The target is BamE from Pasteurellaceae, part of the machinery that assembles bacterial outer membrane proteins. The sequence used may cover just one domain of it.

Target sequence: MNKFVVTQLSILTLVGCASSGTYVNSSLLAPGMTKQEVISVLGKLPDKKEARGKKERYDYANVEICFDENGKLYEASAICSI

Starting nanobody (VHH): QVQLQESGGGLVQAGGSLRLSCAASGRDDNILFMGWYRQAPGKERELVATIFWNGRTYYADSVRGRFTIARDNAKNTVYLQMNSLNPEDTAVYYCNALVKDRWTGGQALYWGQGTQVTVSS

Structure prediction before any mutation:
């Protein structure tokens, strides 16, 4: 009879209530896309929307998508500024 | 609350045609777009076609020229006409809709339960 001894090491548990963000495949995004086209292509709503004047940014877990004053995508990257 | 019900899936021989329907029911909200996605076994869900409220359409390259999306606003229903089907089109087809709440201005993305399309060689 094989006996397994499980030694449980005390590990510092990082207690985080991090909600998982929405992960999307950004490879299909292109400059000039409208906000509706972005949602259609990604198939998911952003976790958060930020606005500065007429510019807007959609935040997903792995990408930020920046729209110009005409609602057109001009940048999709890990971080973008409006 | 919007509910989406797909119909029209089934088994078809390669080269054949099918017409999918997606009926939207529920609150009288503003639909911004409706579209079709598909998911084959072991693959990610992919966009197939979209119709926006202004009538503009989008098609994935793999279906362009073979599939046509159309909308009947009187019935809140979207159709996907699928011609020249091949076995690579075999998947569960899902309808979705982006809806704007007229009162709050908030957006919601709704999904149907899916309808199976199987194309035999």
């Amino acid at each position: 009879m094989n006996k397994f001894v499980v030694t449980q090491l005390s590990i510092l548990t990082l207690v985080g209530c991090a909600s998982s963000g929405t992960y999307v495949n950004s490879s299909l995004l292109a400059p000039g896309m409208t906000k509706q086209e972005v949602i259609s292509v990604l198939g998911k709503l952003p976790d958060k929307k930020e606005a500065r004047g007429k510019k807007e940014r959609y935040d997903y877990a792995n990408v930020e998508i920046c729209f110009d004053e005409n609602g057109k995508l001009y940048e999709a990257s890990a971080i973008c500024s409006i | 609350q919007v509910q989406l019900q797909e119909s029209g899936g089934g088994l078809v021989q390669a080269g054949g045609s099918l017409r999918l329907s997606c009926a939207a029911s529920g609150r009288d909200d503003n639909i911004l777009f409706m579209g079709w996605y598909r998911q084959a076994p072991g693959k990610e869900r992919e966009l197939v076609a979209t119709i926006f409220w202004n009538g503009r359409t989008y098609y994935a390259d793999s279906v362009r020229g073979r599939f046509t999306i159309a909308r009947d606003n009187a019935k809140n229903t979207v159709y996907l006409q699928m011609n020249s089907l091949n076995p690579e089109d075999t998947a569960v087809y899902y309808c979705n809709a982006l809806v704007k709440d007229r009162w709050t201005g908030g957006q919601a993305l709704y999904w149907g339960q899916g309808t199976q399309v199987t194309v035999s060689s």

The site centres on a target helix bearing Gln36, Glu37, Ile39, Ser40 and Val41, and extends to loop residues Thr34, Gly43, Lys44 and Leu45 and to Lys49 on a strand. Numbering runs sequentially along each chain, with no antibody scheme. All structures and binding effects here come from computation rather than experiment.

Each round edits the working design, the best so far, which at first is the starting nanobody.

## Round 1: Positions 107 and 109

What do Q107F and L109Q do in CDR3? The binder's Gln107 hydrogen-bonds to target Lys49, while Leu109 lies against the target's Gly43, Lys44 and Leu45.

The variant is expected to be a much weaker binder. It docks differently, with Phe107 on target Ser40 and Val41 and Gln109 grazing Ser27 and Leu28. Swapping polar and oily character at both positions probably undoes the original fit.

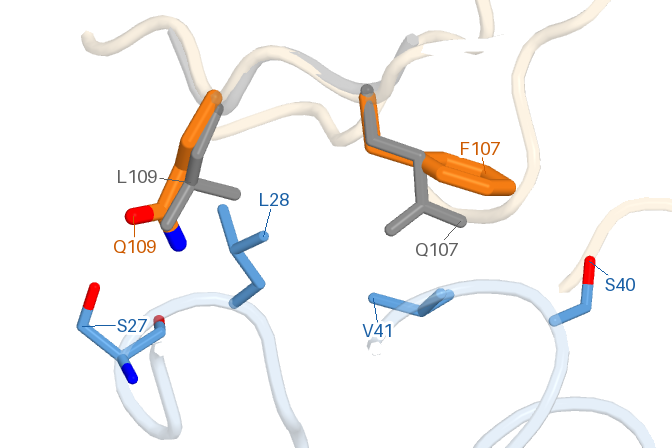
Q107F and L109Q near target Ser27, Leu28, Ser40 and Val41, with the old binder laid onto the new pose; old side chains are gray, new ones orange and target residues blue. In every panel, a dashed line is a polar contact in that particular model; the text counts only contacts that most of the models share.

## Round 2: Positions 32 and 52

How does the nanobody take L32Y with F52K? Leu32 in CDR1 only brushes target Gln36, whereas Phe52 in CDR2 covers Gln36, Glu37 and Ser40.

A far weaker binder is expected, and no reliable pose emerges. Lysine may be a poor substitute for a flat ring against the helix, though Tyr32 could also contribute.

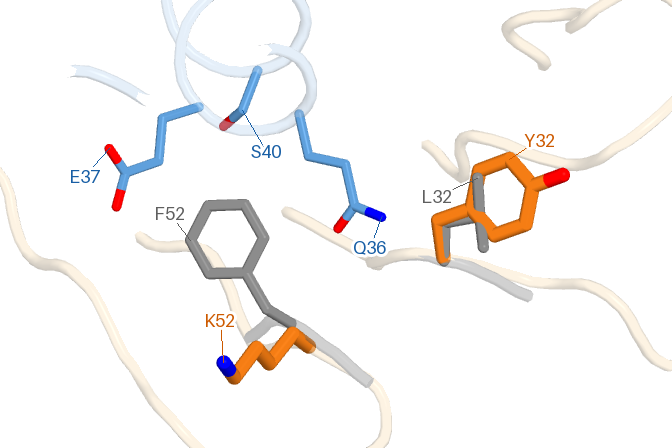
L32Y and F52K overlaid on the earlier pose, with target Gln36, Glu37 and Ser40.

## Round 3: Lysines in CDR2

What if F52K comes with R56K? Beside Phe52 on the helix, the binder's Arg56 forms a salt bridge with target Glu37.

This pair is also expected to bind much more weakly, and its placement is uncertain. Positive charge near Glu37 seems insufficient by itself. F52K is common to this round and the previous one, but is never tested alone.

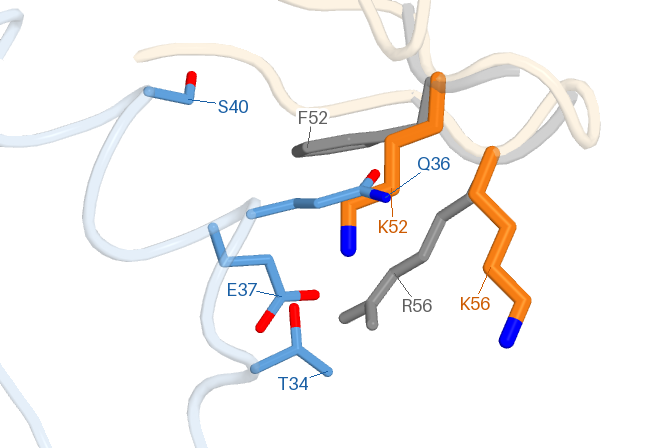
F52K and R56K overlaid on the earlier pose, with target Thr34, Gln36, Glu37 and Ser40.

## Round 4: Positions 54 and 58

What comes of N54S and Y58K? Neither Asn54 nor Tyr58, both in CDR2, has a lasting contact with the target.

The result is expected to be a stronger binder, and both edits enter the working design. Ser54 still has no steady partner, but Lys58 rests against target Glu37 and forms a salt bridge with it. That pairing is a plausible reason, although the edits are not tested separately.

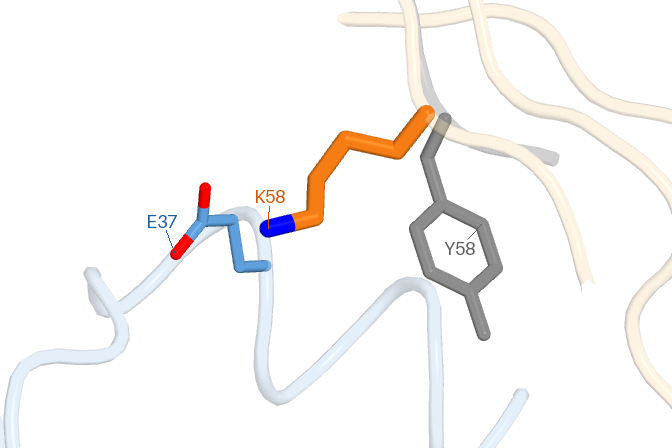
Y58K beside target Glu37.

## Round 5: An acid at 52

What does F52E do alone? In the working design, the ring of Phe52 rests on target Gln36 and Glu37.

Predicted binding is much weaker. Glu52 puts a negative charge beside Glu37, Lys58 loses its salt bridge, and the binder's Thr50 loses its hydrogen bond to target Ser40. Repulsion probably compounds the loss of the ring.

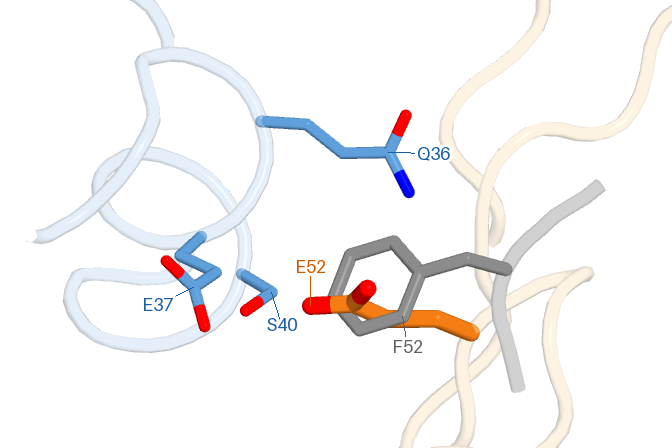
F52E with target Gln36, Glu37 and Ser40.

## Round 6: Back to 32 and 52

How do L32D and F52L fare? Leu32 skims target Gln36, and Phe52 spans Gln36 and Glu37.

Together they are expected to make a far weaker binder. Asp32 now meets Gln36, but Leu52 reaches only Glu37. Despite some gains elsewhere, the Thr50 hydrogen bond goes, as do binder Phe33's contact with Gln36 and Trp111's with Gly43. Position 52 may need a ring's breadth, though Asp32 clouds that reading.

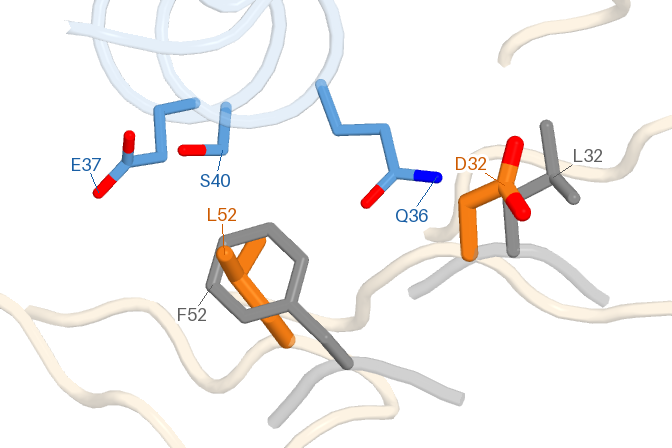
L32D and F52L with target Gln36, Glu37 and Ser40.

## Round 7: Positions 33 and 58

What follows from F33L and K58Y? Phe33 in CDR1 sits on target Gln36, Ile39 and Ser40, and Lys58 pairs with Glu37.

A much weaker binder is expected, with no dependable docking. Restoring Tyr58 gives up a charge pair, while Leu33 offers the helix less surface. Either could matter.

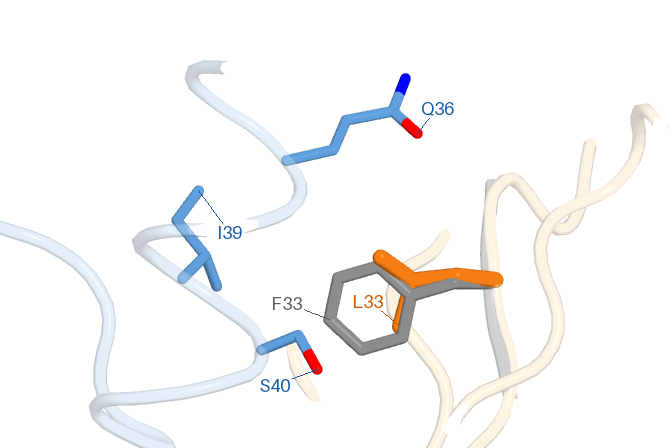
F33L overlaid on the earlier pose, with target Gln36, Ile39 and Ser40.

## Round 8: The CDR3 leucines

What happens with L98I and L109P? The binder's Leu98 touches target Ile39, and Leu109 lines the loop from Gly43 to Leu45.

The variant is expected to bind far more weakly and cannot be placed with confidence. Proline restricts the backbone and isoleucine branches close to it, so either might distort CDR3.

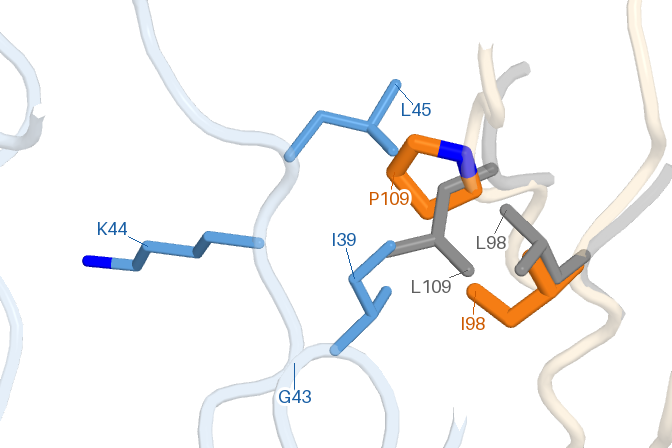
L98I and L109P overlaid on the earlier pose, with target Ile39, Gly43, Lys44 and Leu45.

## Round 9: Positions 58 and 109

What is the effect of K58D with L109G? Lys58 bridges to target Glu37, while Leu109 leans on the target loop.

Expected binding drops sharply, and the pose is unresolved. Aspartate could repel Glu37, and glycine leaves no side chain for the loop, so both ends of the interface may suffer.

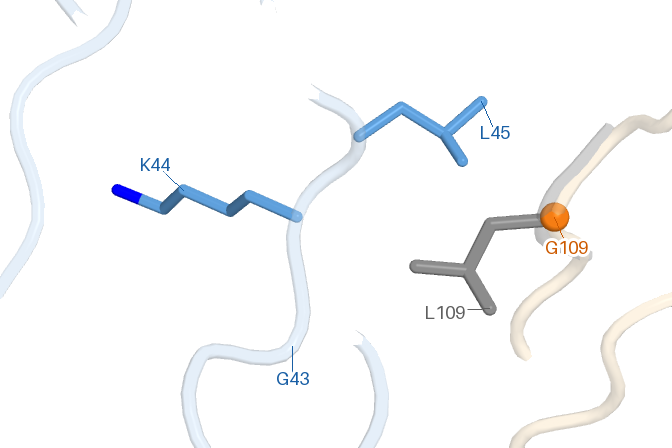
L109G overlaid on the earlier pose, with target Gly43, Lys44 and Leu45.

## Round 10: A ring at 50

How does T50Y play out? Thr50 in CDR2 hydrogen-bonds to target Ser40.

This edit alone is expected to give a much weaker binder, without a trustworthy pose. Tyrosine keeps a hydroxyl but carries it on a long, rigid side chain, probably too bulky for this spot against the helix.

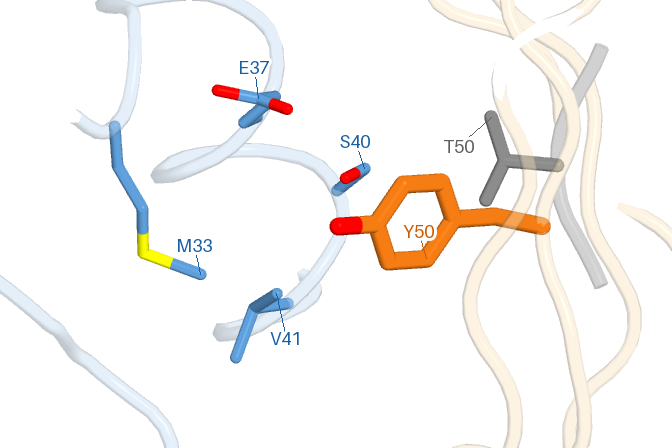
T50Y with target Met33, Glu37, Ser40 and Val41.

## Round 11: Methionine at 109

What does L109M change? The original leucine contacts target Gly43, Lys44 and Leu45.

The variant is expected to be about as strong a binder, and the working design keeps leucine. Met109 holds only Gly43, but binder Leu98 picks up Leu45. Lys58 loses its salt bridge and gains contact with target Val41. A flexible, oily side chain of similar size seems tolerable here.

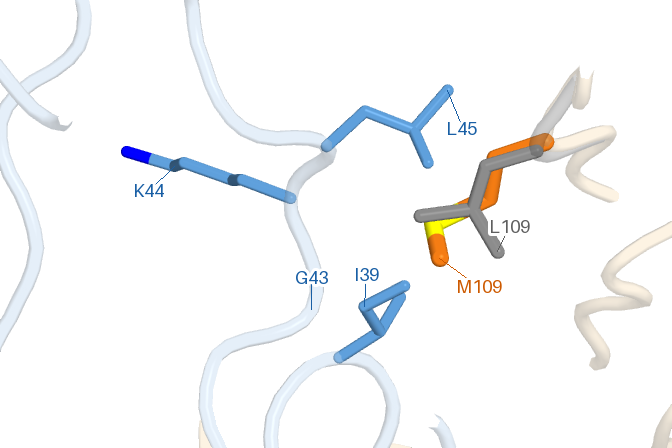
L109M with target Ile39, Gly43, Lys44 and Leu45.

## Round 12: Leucine at 33

What does F33L do by itself? Phe33 lies across target Gln36, Ile39 and Ser40.

It is expected to make a far weaker binder. Leu33 retains only Gln36, and the binder's Leu109 slips off Gly43. The ring's reach along the helix appears important, and this edit could account for much of the loss in round 7.

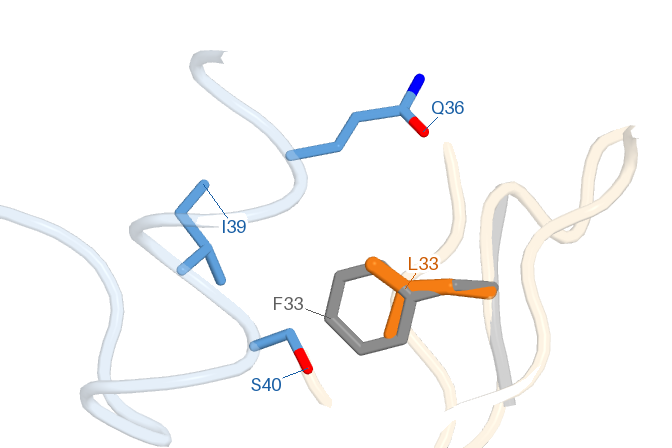
F33L with target Gln36, Ile39 and Ser40.

## Round 13: Smaller side chains

Where do F52A and L109V lead? Phe52 meets the target helix at Gln36 and Glu37, and Leu109 meets the loop beyond it.

They lead to a much weaker predicted binder whose position is unclear. Both replacements stay hydrophobic but are shorter, and may leave gaps. Their shares of the loss are unknown.

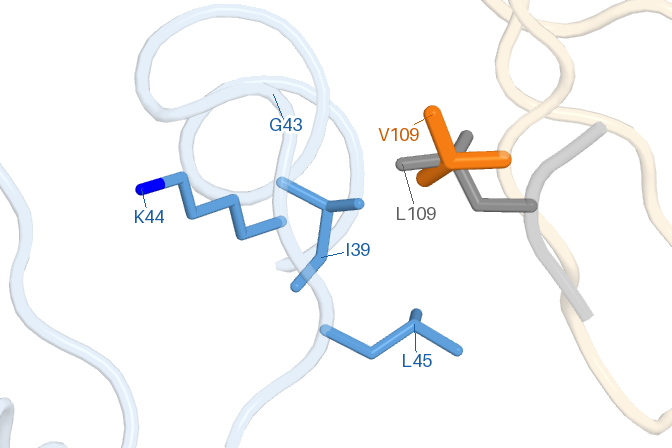
L109V with target Ile39, Gly43, Lys44 and Leu45.

## Round 14: Positions 32 and 98

What about L32A with L98R? Leu32 makes glancing contact with target Gln36, and Leu98 sits against Ile39.

Again a far weaker binder is expected, and no convincing complex forms. Arginine brings a charge to a hydrophobic contact, which is a likely cost, though an effect of Ala32 cannot be excluded.

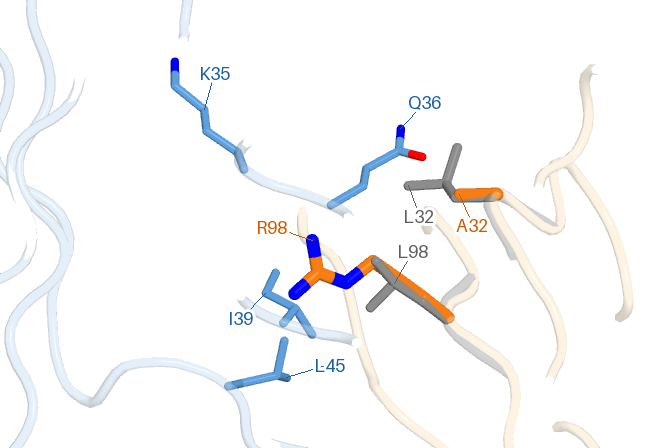
L32A and L98R overlaid on the earlier pose, with target Lys35, Gln36, Ile39 and Leu45.

## Round 15: Tryptophan at 33

How does F33W compare? Phe33 already reaches target Gln36, Ile39 and Ser40.

The variant is expected to be a weaker binder. Trp33 keeps those partners and hydrogen-bonds to the Gln36 backbone, and binder Tyr37 gains bonds to the backbone of target Val41 and Gly43. However, Thr50 loses its bond to Ser40. The larger ring may shift the fit, showing that added hydrogen bonds need not help.

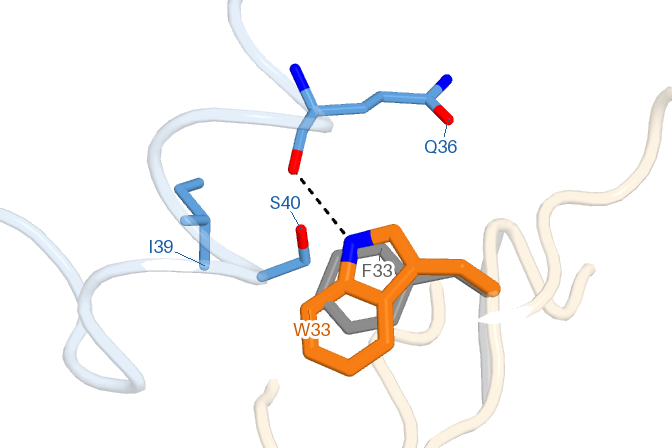
F33W with target Gln36, Ile39 and Ser40.

## Round 16: A ring at 108

What does A108Y bring? Ala108 in CDR3 only grazes target Leu45.

The expected result is neither a stronger nor a weaker binder, and the edit is not kept. Tyr108 touches Leu45 just as lightly, so its extra bulk probably lies outside the interface.

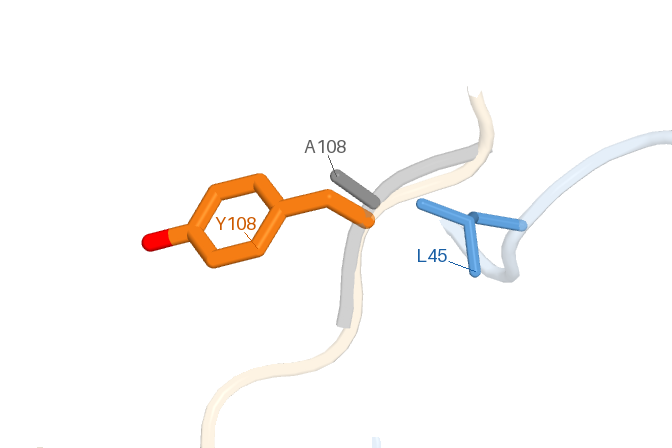
A108Y beside target Leu45.

## Round 17: A ring at 109

What happens with L109F? Leu109 fits against target Gly43, Lys44 and Leu45.

A weaker binder is expected. Phe109 keeps these partners and adds Ile39, but binder Trp111 leaves Gly43 and Lys58 loses its salt bridge. That bridge also vanishes with Met109 at no evident cost, so crowding of Trp111 by the ring may be the better explanation.

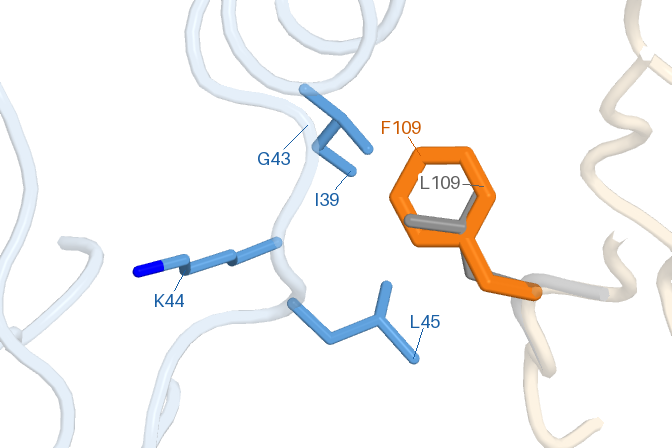
L109F with target Ile39, Gly43, Lys44 and Leu45.

## Round 18: An acid at 107

What does Q107E do? The binder's Gln107 hydrogen-bonds to target Lys49.

This variant is expected to be a stronger binder and becomes the working design. Glu107 forms a salt bridge with Lys49. Glutamate has nearly the shape of glutamine, so it probably adds charge attraction without disturbing the fit.

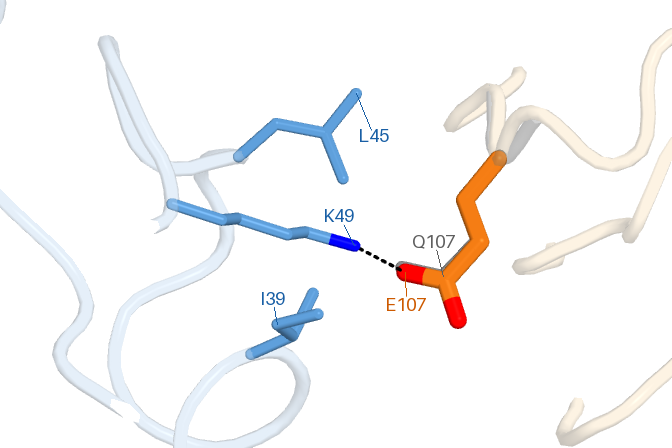
Q107E with target Ile39, Leu45 and Lys49.

## Round 19: Positions 33 and 56

How do F33G and R56F combine? Phe33 covers target Gln36, Ile39 and Ser40, while Arg56 lies against Glu37 in a salt bridge.

The pair is expected to give a weaker binder, so it is dropped. Gly33 has no steady contact, and Phe56 settles on target Met33, Glu37 and Val41. Lys58 leaves Glu37 for the backbone of target Leu28, which binder Leu47 also reaches. These new contacts may partly offset the lost ring and salt bridges.

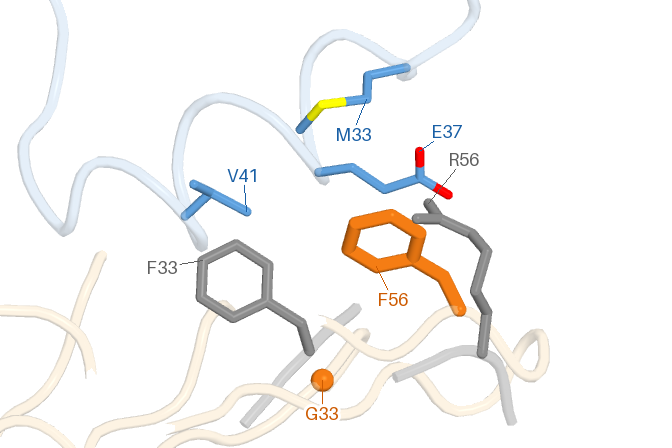
F33G and R56F with target Met33, Glu37 and Val41, the old binder laid onto the new pose.

## The resulting design

The best design overall carries N54S, Y58K and Q107E. It is expected to be a stronger binder than the start, and its interface is predicted with confidence.

Final sequence: QVQLQESGGGLVQAGGSLRLSCAASGRDDNILFMGWYRQAPGKERELVATIFWSGRTKYADSVRGRFTIARDNAKNTVYLQMNSLNPEDTAVYYCNALVKDRWTGGEALYWGQGTQVTVSS

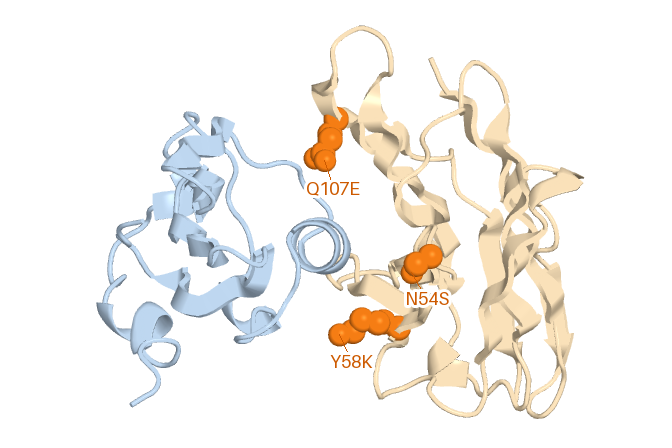
The whole final complex, with the target pale blue, the binder pale orange and side chains that differ from the start as orange spheres.

## What this target wants

The predictions favor a closely fitted core with complementary charges on either side. Against the target helix, they favor phenylalanine at binder positions 33 and 52 and a small hydrogen-bonding threonine at 50, facing Ser40. Binder Leu98 covers target Ile39, while Leu109 meets Ile39 and the loop from Gly43 to Leu45. Methionine is also tolerated at 109.

Target Glu37 is best met by the binder's Arg56 and Lys58, and target Lys49 by Glu107. Framework residues complete the interface, though none is edited here: Tyr37 bonds to the target's Ser40 backbone, Leu47 touches Val41, and Tyr37 and Trp111 rest on Gly43.

The predictions disfavor an acid at 52, a smaller or larger side chain at 33, and rings at 50 or 109, while bulk at 108 gains nothing. Shrinking 52 or 109, putting charge at 98 and placing an acid at 58 also look unfavorable, though that evidence comes only from paired edits.